Any binder to this site on the DUF4258 domain-containing protein from a Methanophagales archaeon faced a problem of mixed chemistry. It had to cover hydrophobic side chains on strands and loops while accommodating the acidic and basic groups among them, which are costly to bury without a partner.

Target sequence: MLTETIVDRFNREIRFTRERWDYIVSKRPIMSEYKNQFIDTIKEPELIKTSVYDPEVVLYYKHFKNILGGKYMVTVIKMNTDRFVLTGYISDRIKEGDVIWRKD

Starting nanobody, numbered sequentially along the chain: QVQLVESGGGLVQAGDSLRLSCAASGRTSSVYLMGWFRQAPGKERERVASINLFDGSTDYADSVKGRFTISRDNAKRTLYLQMNTLKPEDTAVYYCAAKAFSGRWYWGQGTQVTVSS

None of these binders was made or assayed, and all structures and binding effects were predicted.

In the starting model, the nanobody's CDR2 loop lay against target Phe10, Arg12, Ile100 and their neighbours. Binder Arg27 in CDR1 and Lys99 in CDR3 formed salt bridges with target Glu56 and Asp98, respectively. Each mutant was built on the best design so far, called the baseline, and compared with it.

F54Y, in CDR2, was predicted to bind worse. Phe54 had nestled among target Phe10, Arg12, Ile48, Met79 and Ile100, whereas the mutant could not be placed reliably. A hydroxyl may have been unwelcome in such mostly nonpolar surroundings.

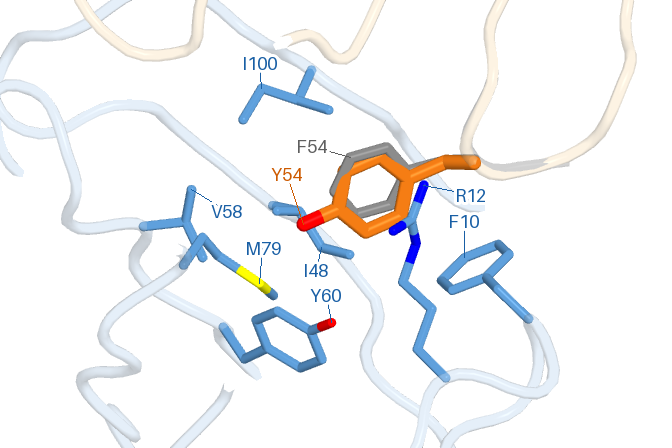
F54Y is shown near target Phe10, Arg12, Ile48 and Ile100, with the old side chain gray, the new one orange and target residues blue. Here and below, any dashes link polar atoms that lie close in one sampled model; the text follows the consensus of the predictions, so the two can differ.

S30R in CDR1 and S102D in CDR3 together gave a predicted gain. Ser30 had lacked a steady partner, but Arg30 lay against target Glu56 and formed a salt bridge with it. Asp102 only grazed target Pro55, where Ser102 had packed. The new charge pair was a plausible cause, although neither substitution was tried alone. Both entered the baseline.

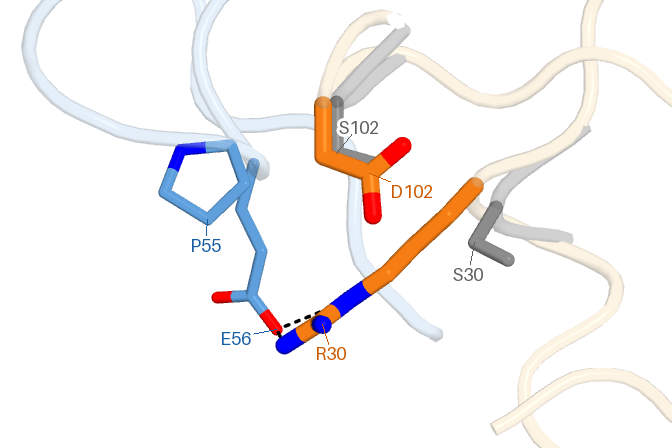
S30R and S102D are shown with target Pro55 and Glu56.

Y32W, in CDR1, left computed binding about the same. Both rings rested on target Ile100, so the larger indole apparently added little. The baseline kept Tyr32.

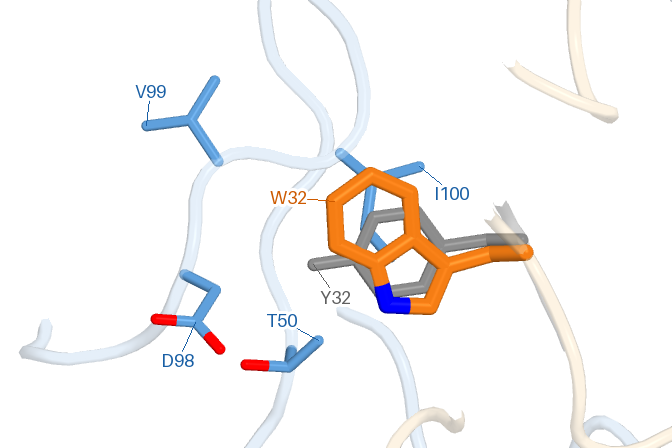
Y32W is shown near target Thr50 and Ile100.

With S29G, in CDR1, computed binding went down. Ser29 had brushed target Met79, Asn80 and Thr81. Glycine held no lasting contact, and binder Phe54 also lost its packing against Met79. Glycine frees the backbone, so a looser loop may have disturbed the fit.

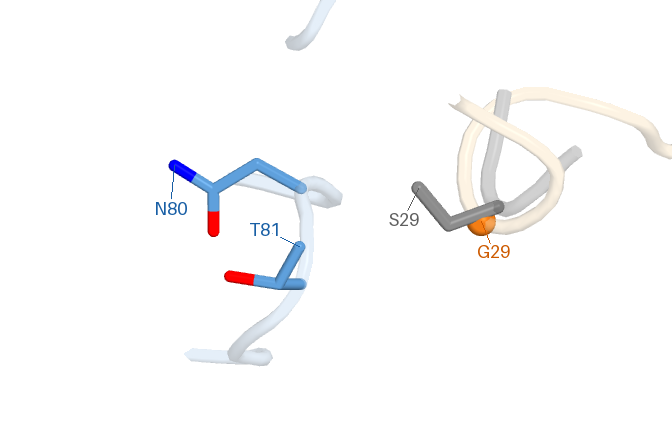
S29G is shown beside target Asn80 and Thr81.

N52G, in CDR2, was predicted to be very harmful. Asn52 had hydrogen-bonded to the backbone of target Ile100, and without it no convincing complex emerged. Because hydrogen bonds are directional, this one probably helped to position the loop.

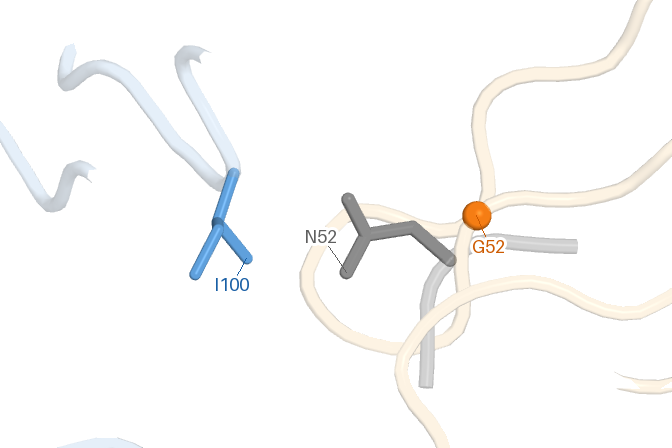
N52G is shown with target Ile100.

Pairing S29V in CDR1 with D55S in CDR2 brought a large predicted loss. Ser29 had touched the target only lightly, while Asp55 had packed against target Phe10 and Trp101 and hydrogen-bonded to the latter. The mutant's placement was uncertain. Losing Asp55 seemed the likelier cause, but the two effects could not be separated.

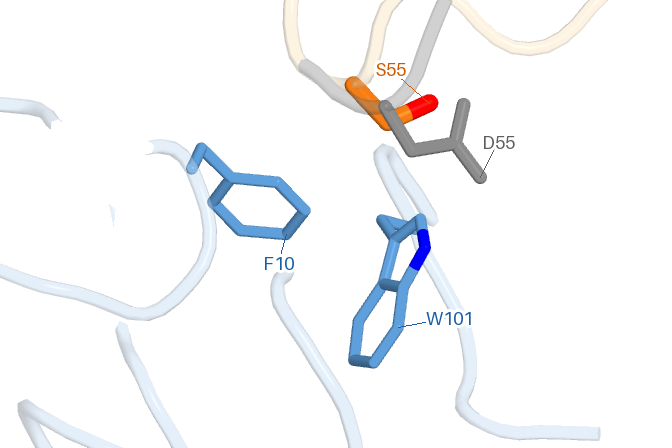
D55S is shown with target Phe10 and Trp101.

F54Y, repeated on the baseline carrying Arg30 and Asp102, was predicted to bind far worse. Tyr54 kept most of the phenylalanine's neighbours, exchanged target Met79 for Trp101, and hydrogen-bonded to target Arg12. Binder Ser29 also gained a hydrogen bond to the backbone of target Asn80. These contacts did not explain the loss, though stripping water from a hydroxyl can cost more than a new bond repays.

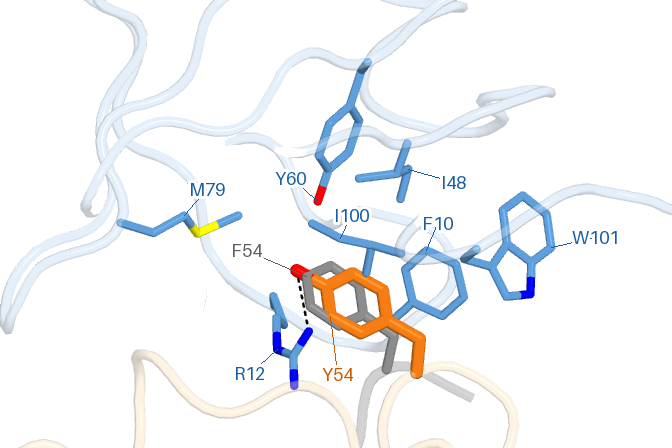
F54Y is shown among target Phe10, Arg12, Met79 and Trp101.

N52I was expected to reduce affinity sharply. Isoleucine is close to asparagine in size, but its side chain could not supply the hydrogen bond to target Ile100, and the model settled on no dependable arrangement. Together with the glycine result, this suggested that the polar amide mattered.

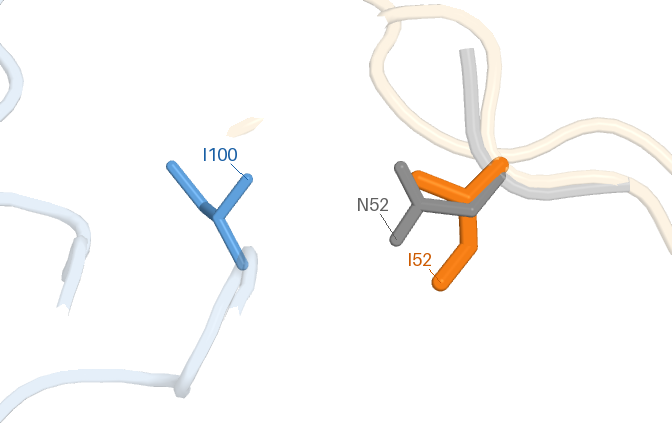
N52I is overlaid on the earlier design's pose beside target Ile100.

Computed binding fell steeply with D55W. A bulky indole replaced the small carboxylate next to target Phe10 and Trp101, leaving the binding mode unresolved. Crowding, loss of the hydrogen bond to Trp101, or both could have been responsible. Here a change at binder position 55 was sufficient by itself.

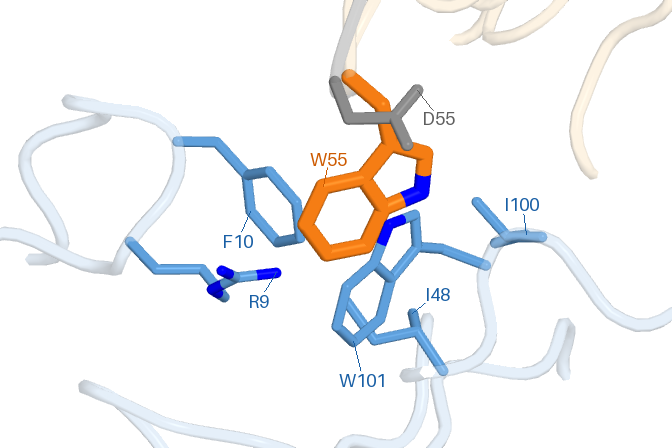
D55W is overlaid on the earlier design's pose near target Phe10 and Trp101.

Y32L was predicted to bind much worse. Tyr32 had leaned on target Ile100, but the leucine mutant found no trustworthy fit. Since tryptophan had been tolerated, the position seemed to need a broad aromatic face more than hydrophobicity alone.

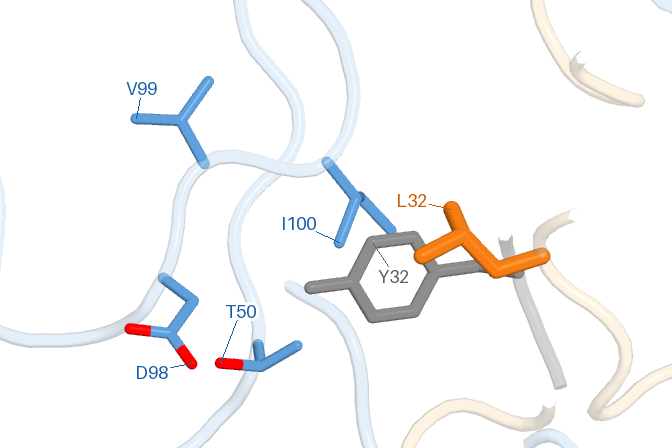
Y32L is shown near target Thr50 and Ile100.

F101L, in CDR3, was expected to enhance affinity. Phe101 had contacted target Thr50, Val58, Met79 and Ile100. Leu101 kept Val58 and otherwise lay against the target loop at Pro55 and Glu56. The smaller, branched side chain may have matched that surface more comfortably than a rigid ring. Leu101 joined the baseline.

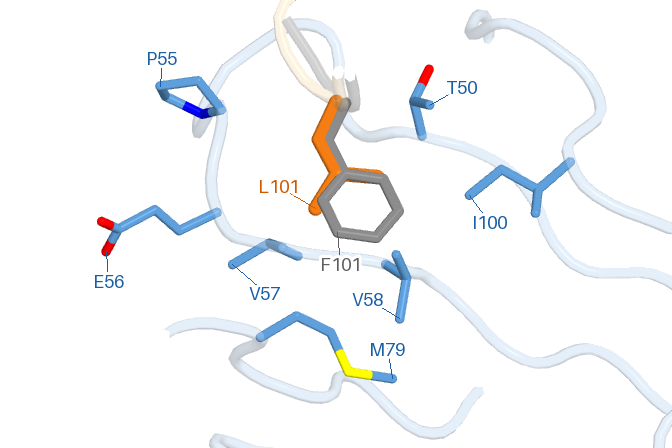
F101L is shown among target Pro55, Glu56, Val58, Met79 and Ile100.

L101V with D102M was predicted to be strongly harmful. The leucine had reached target Pro55, Glu56 and Val58, with the aspartate just skimming Pro55, but the mutant's contacts could not be assigned with confidence. Valine may have been too short, or methionine a poor replacement for a small charged residue.

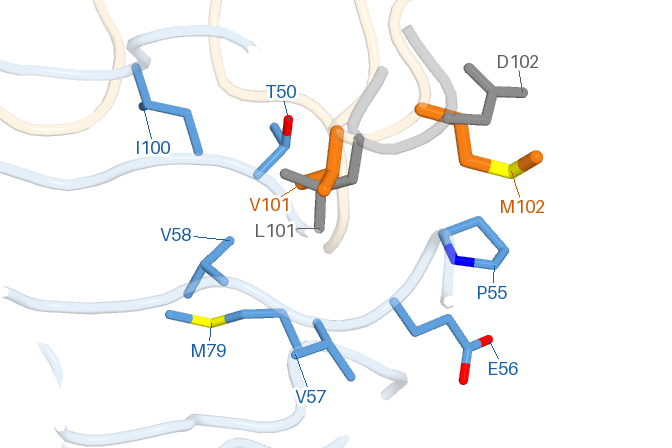
L101V and D102M are shown near target Pro55, Glu56 and Val58.

D102E produced a predicted loss. Glutamate kept the charge and, being one methylene longer, packed against target Pro55, which aspartate had scarcely reached. Closer contact was therefore no guarantee of improvement. Restraining the more flexible side chain perhaps cost more than the packing returned.

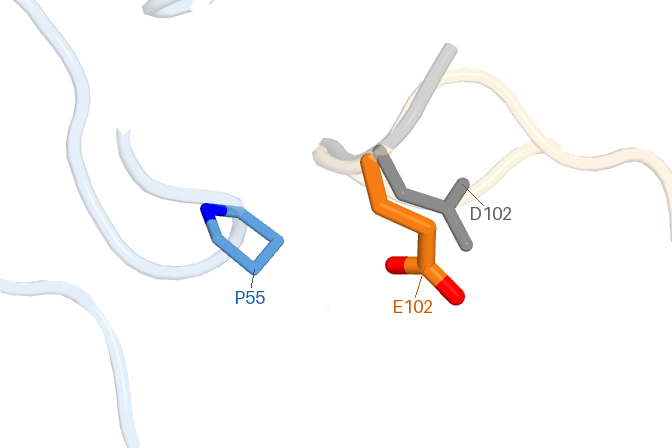
D102E is shown beside target Pro55.

Computed binding went down when R30K accompanied D102E. Arg30 had rested on target Pro55 and Glu56 in this baseline, whereas Lys30 kept only Glu56. Glu102 again met Pro55, and binder Leu101 lost its contact there. As D102E was already unfavourable alone, lysine's share remained unclear.

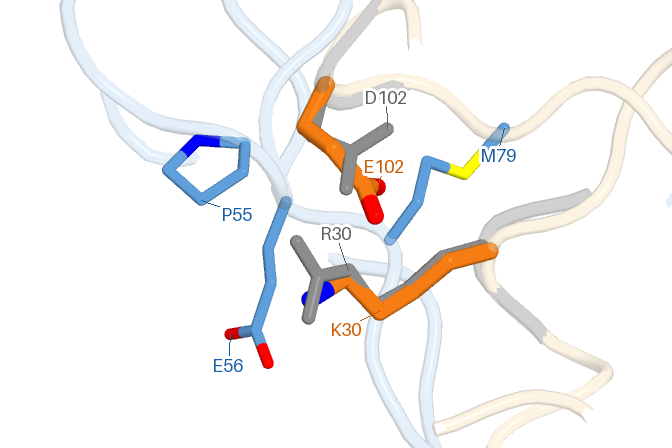
R30K and D102E are shown with target Pro55, Glu56 and Met79.

The CDR1 mutant combining S29Y and R30Y was predicted to bind worse. Ser29 had lain against target Asn80, and Tyr29 added packing on target Thr81 and a hydrogen bond to target Glu56. Tyr30, however, made only glancing contact with the arginine's former partners, Pro55 and Glu56. A neutral hydrogen bond may not have made up for losing a positive charge beside the glutamate.

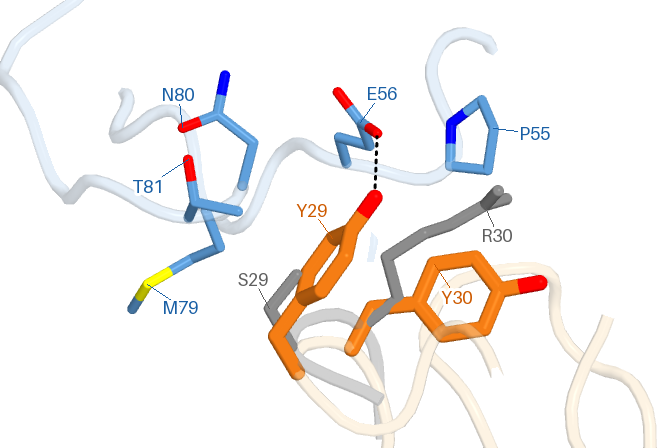
S29Y and R30Y are shown near target Pro55, Glu56, Asn80 and Thr81.

G103R, in CDR3, was predicted to be helpful. Gly103 had hardly met target Asp98, but Arg103 stretched across target Thr50, Val52 and Asp98, while binder Leu101 gave up target Pro55. The long side chain probably covered unused surface, and its charge may have suited Asp98, although no salt bridge was seen between them. Arg103 was carried forward.

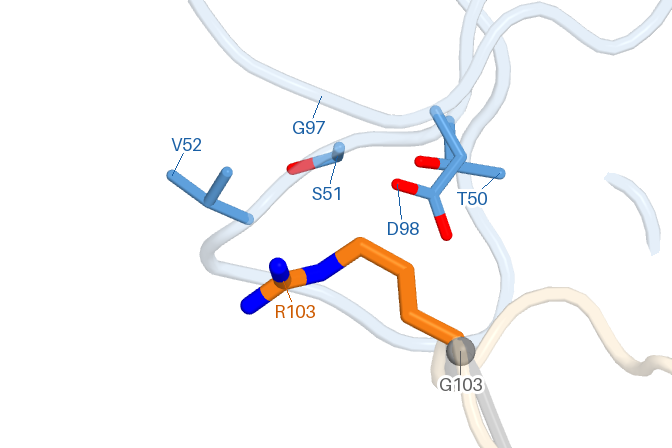
G103R is shown with target Thr50, Val52 and Asp98.

D102L was expected to reduce affinity greatly. Asp102 had made only faint contact with target Pro55, yet the leucine mutant had no well-defined position on the target. That contact could not account for so large an effect. Alongside D102E, the result hinted that both short length and polarity were useful here.

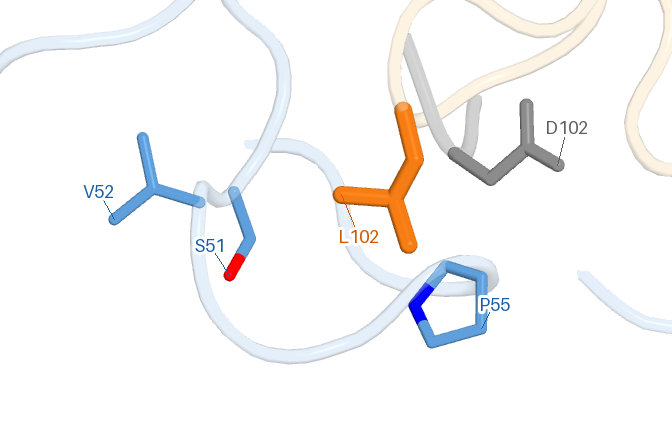
D102L is shown near target Ser51, Val52 and Pro55.

F54Y combined with D102R gave a large predicted loss. The mutant altered the ring seated among target Phe10, Arg12, Ile48 and Ile100 and reversed the charge near target Pro55, and no credible complex resulted. F54Y had been unfavourable by itself, so the effect of Arg102 could not be judged.

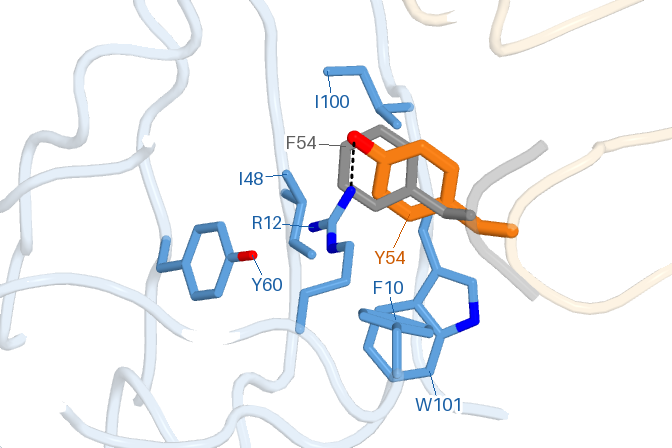
F54Y is shown among target Phe10, Arg12, Ile48 and Ile100.

The best design overall carried S30R, F101L, S102D and G103R. It was predicted to bind far better than the starting nanobody, with moderate confidence in the modelled interface.

Final sequence: QVQLVESGGGLVQAGDSLRLSCAASGRTSRVYLMGWFRQAPGKERERVASINLFDGSTDYADSVKGRFTISRDNAKRTLYLQMNTLKPEDTAVYYCAAKALDRRWYWGQGTQVTVSS

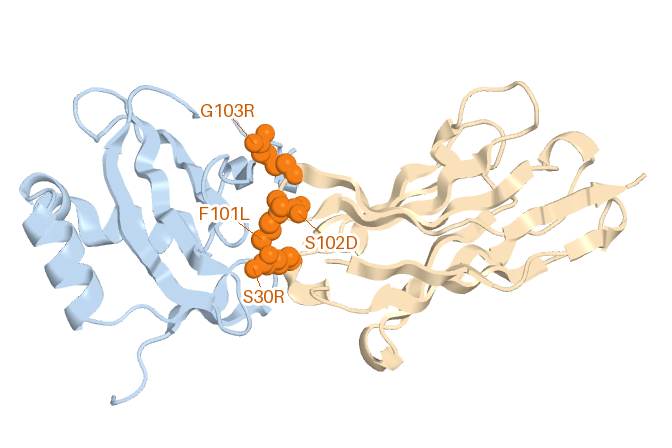
The final complex is shown with the target pale blue, the binder pale orange and the side chains that differ from the start as orange spheres.

The predictions favoured keeping the binder's CDR2 intact: Phe54 in the mostly hydrophobic patch, Asn52 hydrogen-bonded to the backbone of target Ile100, and Asp55 hydrogen-bonded to target Trp101. They also favoured an aromatic ring at binder position 32, against target Ile100. The backbone hydrogen bond between binder Leu53 and target Arg12 persisted, as did the salt bridge between binder Lys99 and target Asp98, but neither position was varied.

The predicted gains came from around this core. The preferred binder had Arg30 beside target Glu56, Leu101 on target Val58, a short acidic side chain at position 102, and Arg103 reaching target Thr50, Val52 and Asp98. The predictions argued against a hydroxyl on the ring at binder position 54, loss of the amide at 52, a bulky ring at 55, leucine at 32, glycine at 29, and a longer or hydrophobic side chain at 102.